Researcher: The starting design is a 67-residue minibinder against a bacterial VWFA domain-containing protein. How does it sit?

Target sequence: MAEKIKRPGGELASRPLHFFWVVDCSGSMYGEKIGAVNHAIQSTIPEMVDAANDNPNAQLMLRTLKFSTGASWVTSNPVNIEDFAWDDLDAGGVTDLGKAFELLAAQLTIPPMTDRALPPVIVLLSDGQPTDDYKKSLDKLLHLPWGKKAVRIAISIGQDADGDVLQEFTGNRELVLQANNPQALVKMIKWASTAASLVSAPASRAKDLDTAADSTDTNAPLVLDMNNIPDHRDINADDVW

Starting design: MSSSEEIAEAIRLIVELLRAVKRAYNKYWRRRSSGGSSDDDEEILRFLYRILEILVSILDELKAELQ

Modelled complex:
Amino acid sequence: MAEKIKRPGGELASRPLHFFWVVDCSGSMYGEKIGAVNHAIQSTIPEMVDAANDNPNAQLMLRTLKFSTGASWVTSNPVNIEDFAWDDLDAGGVTDLGKAFELLAAQLTIPPMTDRALPPVIVLLSDGQPTDDYKKSLDKLLHLPWGKKAVRIAISIGQDADGDVLQEFTGNRELVLQANNPQALVKMIKWASTAASLVSAPASRAKDLDTAADSTDTNAPLVLDMNNIPDHRDINADDVW
Amino acid sequence: MSSSEEIAEAIRLIVELLRAVKRAYNKYWRRRSSGGSSDDDEEILRFLYRILEILVSILDELKAELQ
């Protein structure tokens, strides 16, 4: 009871949906890039609140994880979207992506996950250039049952489109979005945030996600709006990174 | 150019260097992972990482000068 997350109106209508912002705060992000990330996420929160208020199936719980030299939770505990406030991140340090995967994996074990949680959503924002040995912790994350079930989206910040590391995380190249300007980043973050509503839809929750998690280690694109993924090449901008 | 503008330009250049050195580091790291490492590759990775640490330290110092 105490750990159960409810929407107004009753317990039967909601299950916890954990949504993780995972943000690269390394020194290469300093200046315009980290500023654009801060703005884009902050601008998306009111829409997430509105969507959560209209969604009877899920209680949206947010956490922010930052990584640079080491990794740390900005939010010490999951926070209901209605109480969630964005604290602007600063950039510096190296890029310990593997440490971020370690912290994520620790939150996707049982406990703290419960048997009846909805698949979590993880949105990773990075330039895709780690400076630590990330593969062991990524492999652990992706082999956890809740890691396999998680919707994993990555947004590549800047024009370094190597993308291989981010594709390893998502398991699907189409879920690695390239943001080369602030306007594209806003659209991509808004698109990624809709995953919470799509994952919680009764048809997706009851059938496709449970079945897909049993069959493969592949991210489940059937629950995302794959036909409307933003493309930076279609977005006019004053500056490109 | 004022001192503040010179420091801001130095920061911009350090950030560009961080990106370039991180790309080189990641390229050598993937090469090592894909099948064969040599003692030379390990030395290059260690050297590139030392460069990253230095650049991070410089960035921190320059950011403090803008306060």

Modeller: All structures and binding effects here are computed, not measured. Two binder helices lie across a surface made largely of target loops. On the first, Lys22 hydrogen-bonds to target Ser26, Ser28 and Thr95, while Trp29 rests on target Asp133, Tyr134 and Lys135. The second runs from target Thr131 past Gly93 to Tyr30.

Researcher: The first step puts methionine in place of Leu52, on the second helix. What happens?

Modeller: It is predicted to bind much worse. Either side chain touches target Thr131, and binder Tyr25 gains a hydrogen bond to that residue's backbone. But binder Lys22 loses its salt bridge to target Asp127 and its contact with Gln129, so the longer, more flexible methionine may disturb nearby packing.

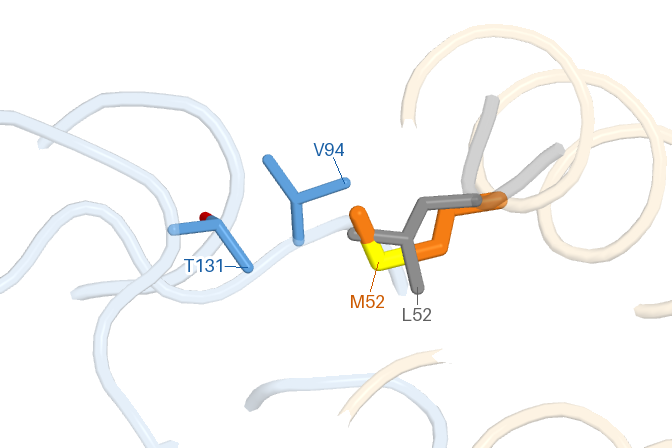
Methionine in place of Leu52 near target Val94 and Thr131, with the old side chain gray, the new one orange and target residues blue. Throughout, dashed lines are the polar contacts of just the one model drawn; the text counts only contacts that most of the models share.

Researcher: What about histidine in place of Asn26, on the first helix?

Modeller: That comes out ahead in the prediction and becomes the parent sequence. Asparagine hydrogen-bonds to target Gln129, whereas histidine lies against Gln129, Pro130 and Asp162 and hydrogen-bonds to the aspartate. A ring that both packs and donates a hydrogen bond seems to outweigh small contact losses elsewhere.

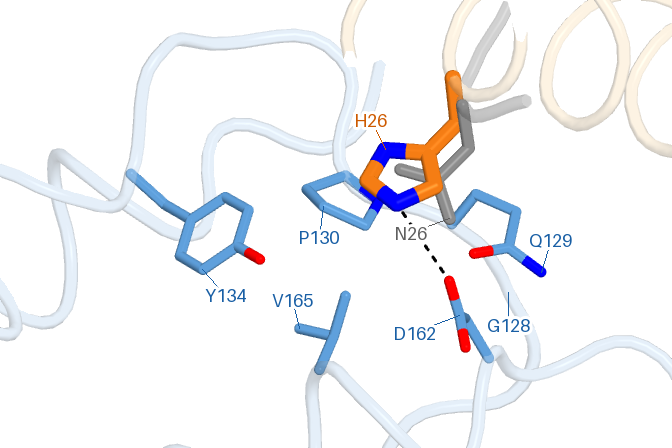
Histidine in place of Asn26, with target Gln129, Pro130 and Asp162.

Researcher: Next come leucine in place of Arg23, glutamate in place of Tyr25, asparagine in place of His26 and isoleucine in place of Leu59.

Modeller: Predicted binding is far weaker, with no reliable placement on the target. The parent's Arg23 pairs with target Asp160, Tyr25 touches target Thr131, and Leu59 meets target Gly27 and Tyr30. Reversing the histidine gain probably contributes, but the four effects cannot be separated.

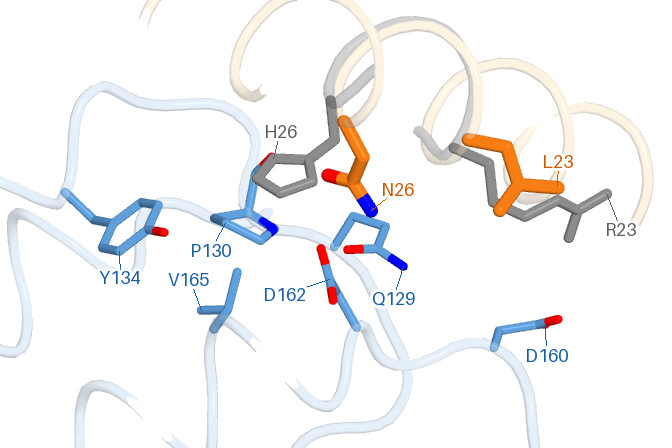
Asparagine in place of His26 and leucine in place of Arg23, overlaid on the parent's pose near target Gln129, Asp160 and Asp162.

Researcher: And leucine in place of Trp29?

Modeller: The predicted effect is negative. Tryptophan spans target Asp133 to Lys135, while leucine only grazes Pro130 to Asp132. Binder Ser33 picks up target Lys135, but apparently cannot make up for the broad ring.

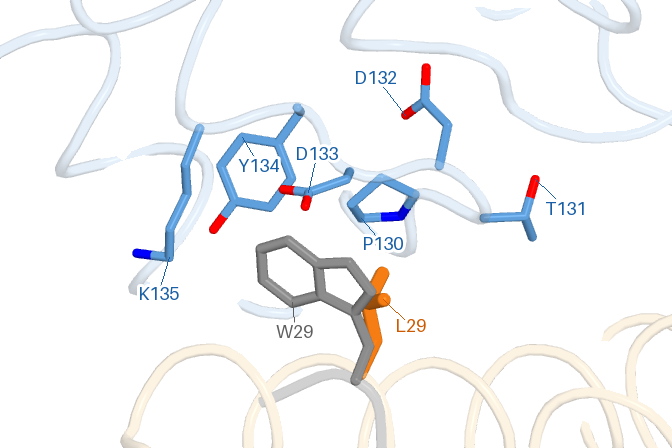
Leucine in place of Trp29, with target Pro130 through Lys135.

Researcher: Suppose we combine lysine in place of Val15, arginine in place of Lys22, phenylalanine in place of Leu52 and glutamate in place of Leu59.

Modeller: That variant falls far behind in the prediction. The binder adopts another pose, with Arg22 and Phe52 against target residues 11 to 13. Lysine's hydrogen-bond network is gone, and positions 15 and 59 lose their hold around target Gly27, Ser28 and Tyr30. Charges plausibly suit those nonpolar positions poorly, though no mutation is isolated.

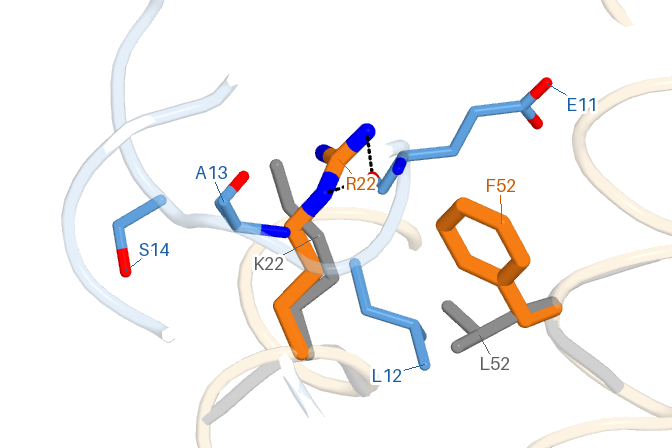
Arginine in place of Lys22 and phenylalanine in place of Leu52 near target Glu11, Leu12 and Ala13, with the old binder overlaid on the new pose.

Researcher: How does phenylalanine in place of Val56 fare?

Modeller: It is predicted to be very harmful, leaving no dependable pose. Valine sits against target Gly93, which has no side chain. The helix probably lies too close to the target backbone there to admit a ring.

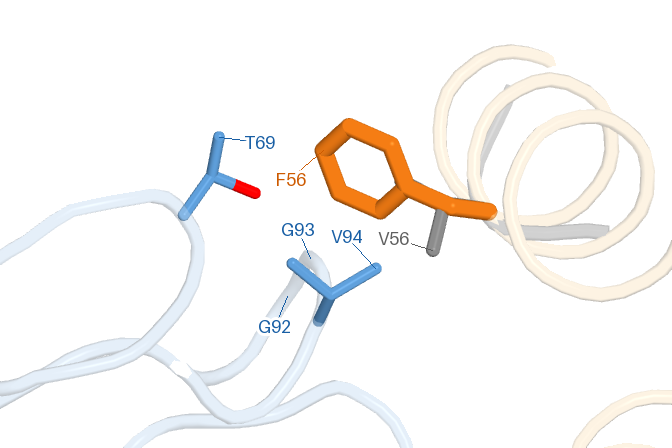
Phenylalanine in place of Val56, with target Gly92, Gly93 and Val94.

Researcher: And aspartate in place of Lys63, toward the end of the second helix?

Modeller: Predicted binding is weaker. Aspartate still touches target Tyr30 and adds a hydrogen bond to it, but lysine's salt bridge to target Asp90 and hydrogen bond to the Ala91 backbone disappear. A short acid can reproduce neither.

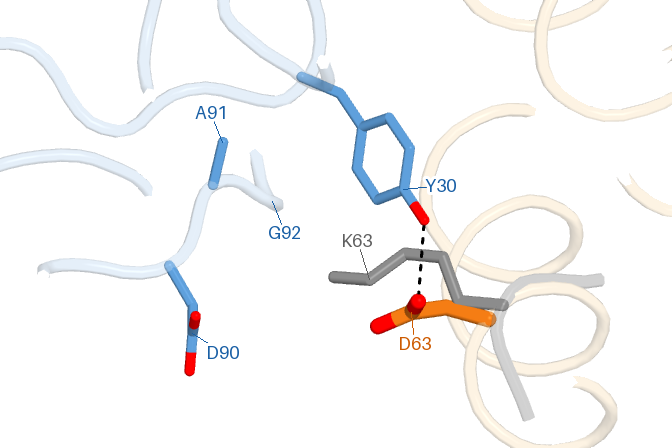
Aspartate in place of Lys63, with target Tyr30, Asp90 and Ala91.

Researcher: What does phenylalanine in place of Leu52 do alone?

Modeller: It is predicted to bind far worse. The ring keeps target Thr131 and adds Val94, while binder Trp29 loses target Asp133. Those contacts hardly explain the drop, but with the methionine result they suggest a space fitted to leucine's shape.

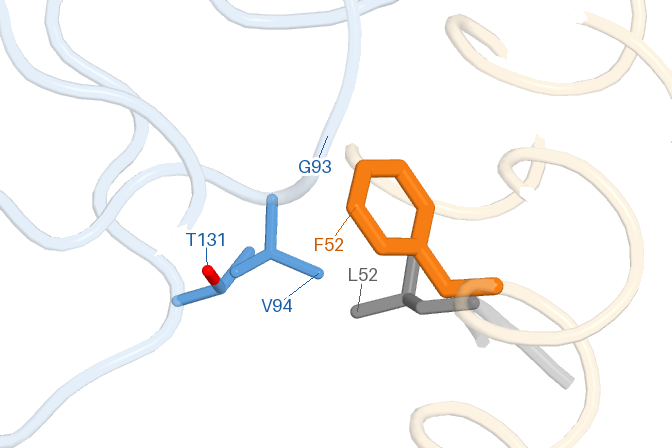
Phenylalanine in place of Leu52, with target Gly93, Val94 and Thr131.

Researcher: What about histidine in place of Val56?

Modeller: This comes out well behind in the prediction. Histidine keeps the contact with target Gly93 and even hydrogen-bonds to its backbone. As with phenylalanine, ring bulk is the likely problem, although the contacts do not show it.

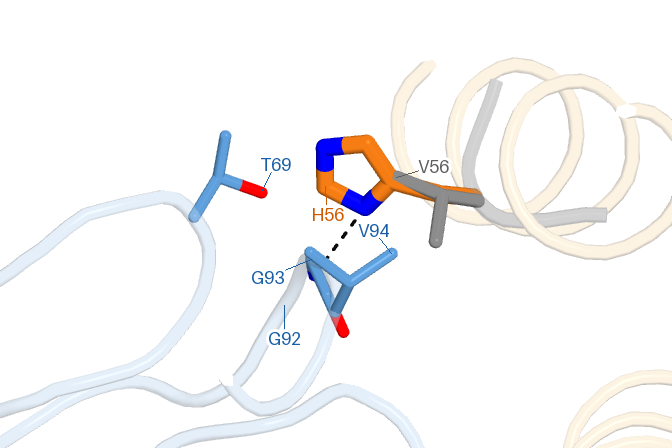
Histidine in place of Val56, with target Gly92, Gly93 and Val94.

Researcher: Back on the first helix, asparagine in place of Arg19?

Modeller: Predicted binding is about the same, so the parent stays. Arginine hydrogen-bonds to the target Ser28 backbone and pairs with Asp127 and Asp160, while asparagine scarcely reaches the surface. Losing those bonds may be offset by removing a positive charge beside target Lys33.

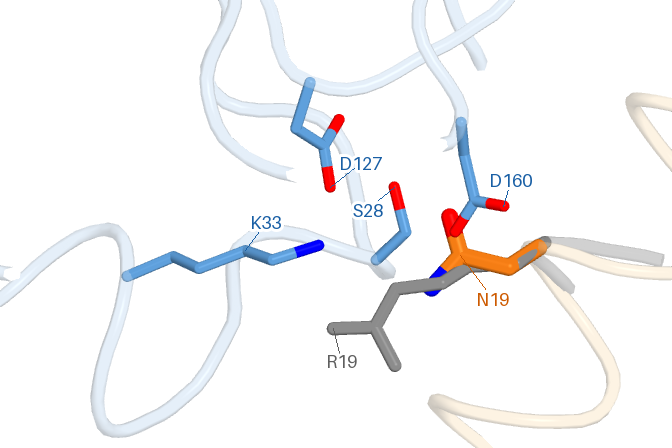
Asparagine in place of Arg19, with target Ser28, Lys33, Asp127 and Asp160.

Researcher: The next step has isoleucine in place of Leu18, histidine in place of Tyr25, lysine in place of Arg30 and glutamine in place of Ser33.

Modeller: Together they are predicted to be helpful, and all four enter the parent sequence. Ile18 adds target Ser28 to its Gly27 contact, and His25 keeps target Thr131. Lys30 pairs with both target Asp162 and Asp164, where arginine reaches only the first. The longer Gln33 touches target Lys135, and binder Leu52 now meets target Val94. Any of these could contribute.

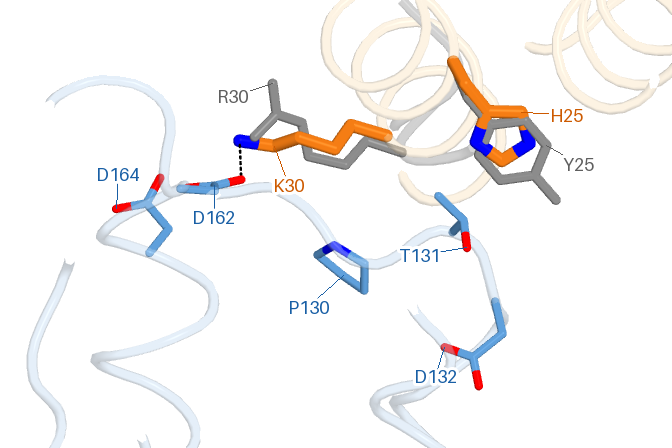
Lysine in place of Arg30 and histidine in place of Tyr25, with target Thr131, Asp162 and Asp164.

Researcher: And alanine in place of Leu66, near the binder's tail?

Modeller: It is predicted to be harmless, without improving on the parent. Leucine only brushes target Tyr30, so alanine gives up little by leaving it.

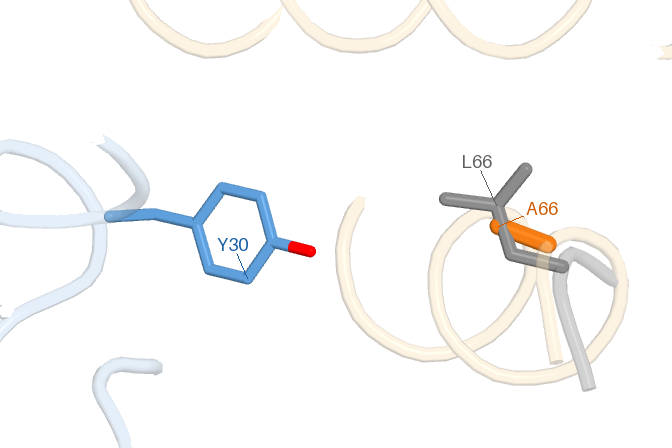
Alanine in place of Leu66, with target Tyr30.

Researcher: Now take valine in place of Arg23, phenylalanine in place of Trp29, proline in place of Val56 and arginine in place of Asp60.

Modeller: The predicted effect is strongly negative. Val23 cannot form the salt bridge to target Asp160, though binder Arg19 takes it up. Phe29 merely skims part of tryptophan's patch, and Arg60 loses a faint contact with target Gly92. Pro56 still touches target Gly93, but proline tends to disrupt helices. The smaller ring and the proline are plausible causes, neither isolated.

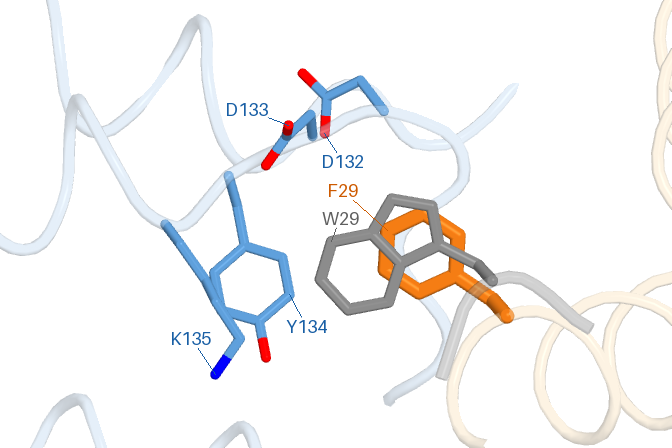
Phenylalanine in place of Trp29, with target Asp132 through Lys135.

Researcher: What about valine in place of Leu66?

Modeller: Predicted binding hardly changes, and leucine stays. Both make only glancing contact with target Tyr30, which fits a position at the interface's edge.

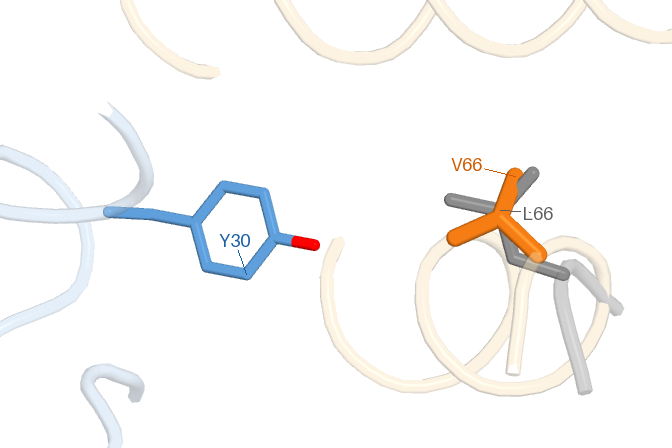
Valine in place of Leu66, with target Tyr30.

Researcher: Then alanine in place of Ser34, phenylalanine in place of Tyr49, asparagine in place of Val56 and alanine in place of Ser57?

Modeller: The set comes out level in the prediction and is not kept. Positions 34 and 57 have no lasting target contact either way. Phe49 retains target Val94 and Thr131, though binder Leu52 loses both. Asn56 hydrogen-bonds to the target Gly93 backbone as histidine does, suggesting that size matters more than polarity there.

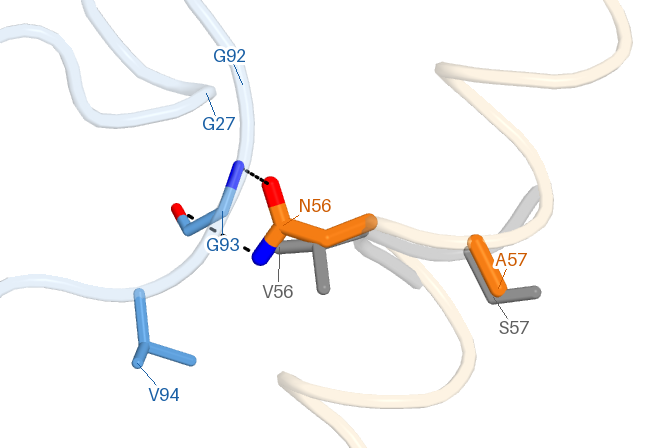
Asparagine in place of Val56 and alanine in place of Ser57, with target Gly27, Gly92, Gly93 and Val94.

Researcher: How about leucine in place of Lys30, valine in place of Tyr49, serine in place of Asp60 and valine in place of Leu66?

Modeller: That is predicted to bind much worse. Leu30 forfeits the salt bridges to target Asp162 and Asp164, and Val49 loses target Val94 and nearly leaves Thr131. Binder His26 and Trp29 also shed contacts. Positions 60 and 66 have little contact to lose, so the missing charge and ring are likelier causes.

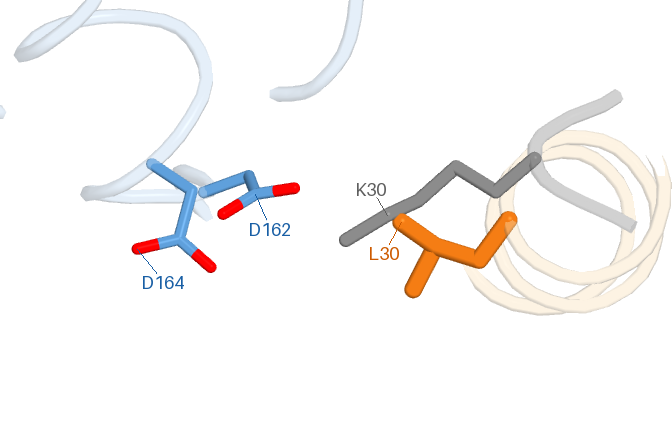
Leucine in place of Lys30, with target Asp162 and Asp164.

Researcher: And leucine in place of Arg23 by itself?

Modeller: The predicted effect is neutral, so arginine stays. Leucine lies against target Gln129 and Asp160, while binder Arg19 leaves target Ser28 and takes over the Asp160 salt bridge. The neighboring arginine apparently covers the loss.

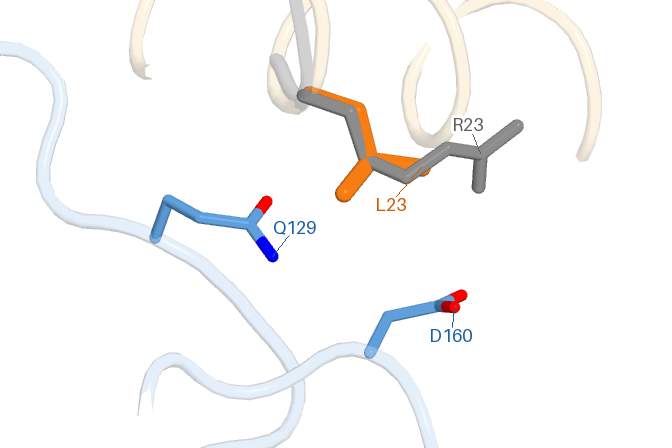
Leucine in place of Arg23, with target Gln129 and Asp160.

Researcher: Which design is best overall, and what does this target want?

Modeller: The best carries Ile18, His25, His26, Lys30 and Gln33. It is predicted to bind far better than the start, with a confidently modelled interface.

Final design: MSSSEEIAEAIRLIVELIRAVKRAHHKYWKRRQSGGSSDDDEEILRFLYRILEILVSILDELKAELQ

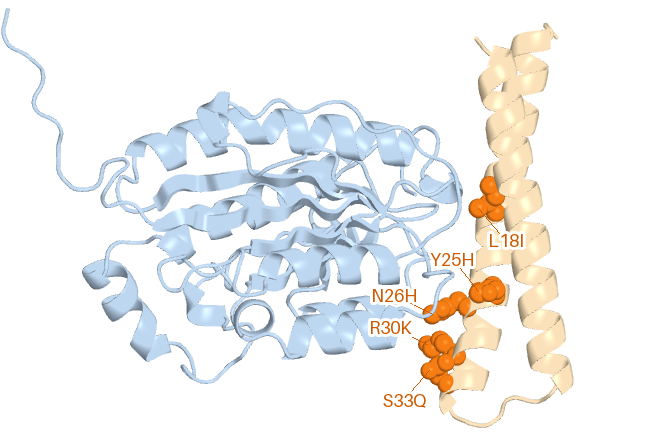
The final complex, with the target pale blue, the binder pale orange and side chains that differ from the start as orange spheres.

The predictions favor histidine at binder position 26 against target Gln129 to Pro130 and Asp162, tryptophan at 29 across target Asp133 to Lys135, and lysine at 63 facing target Asp90. They also favor leucine at 52 by target Thr131 and a compact residue at 56 over target Gly93.

Grouped mutations give less certain support for Lys22's hydrogen bonds, a positive charge at 30, an aromatic ring at 49, and nonpolar residues at 15 and 59. Positions 19, 23 and 66 tolerate the single changes tried. Avoid methionine or phenylalanine at 52, rings at 56, a smaller side chain at 29 and an acid at 63. Here, extra contacts alone do not ensure stronger predicted binding.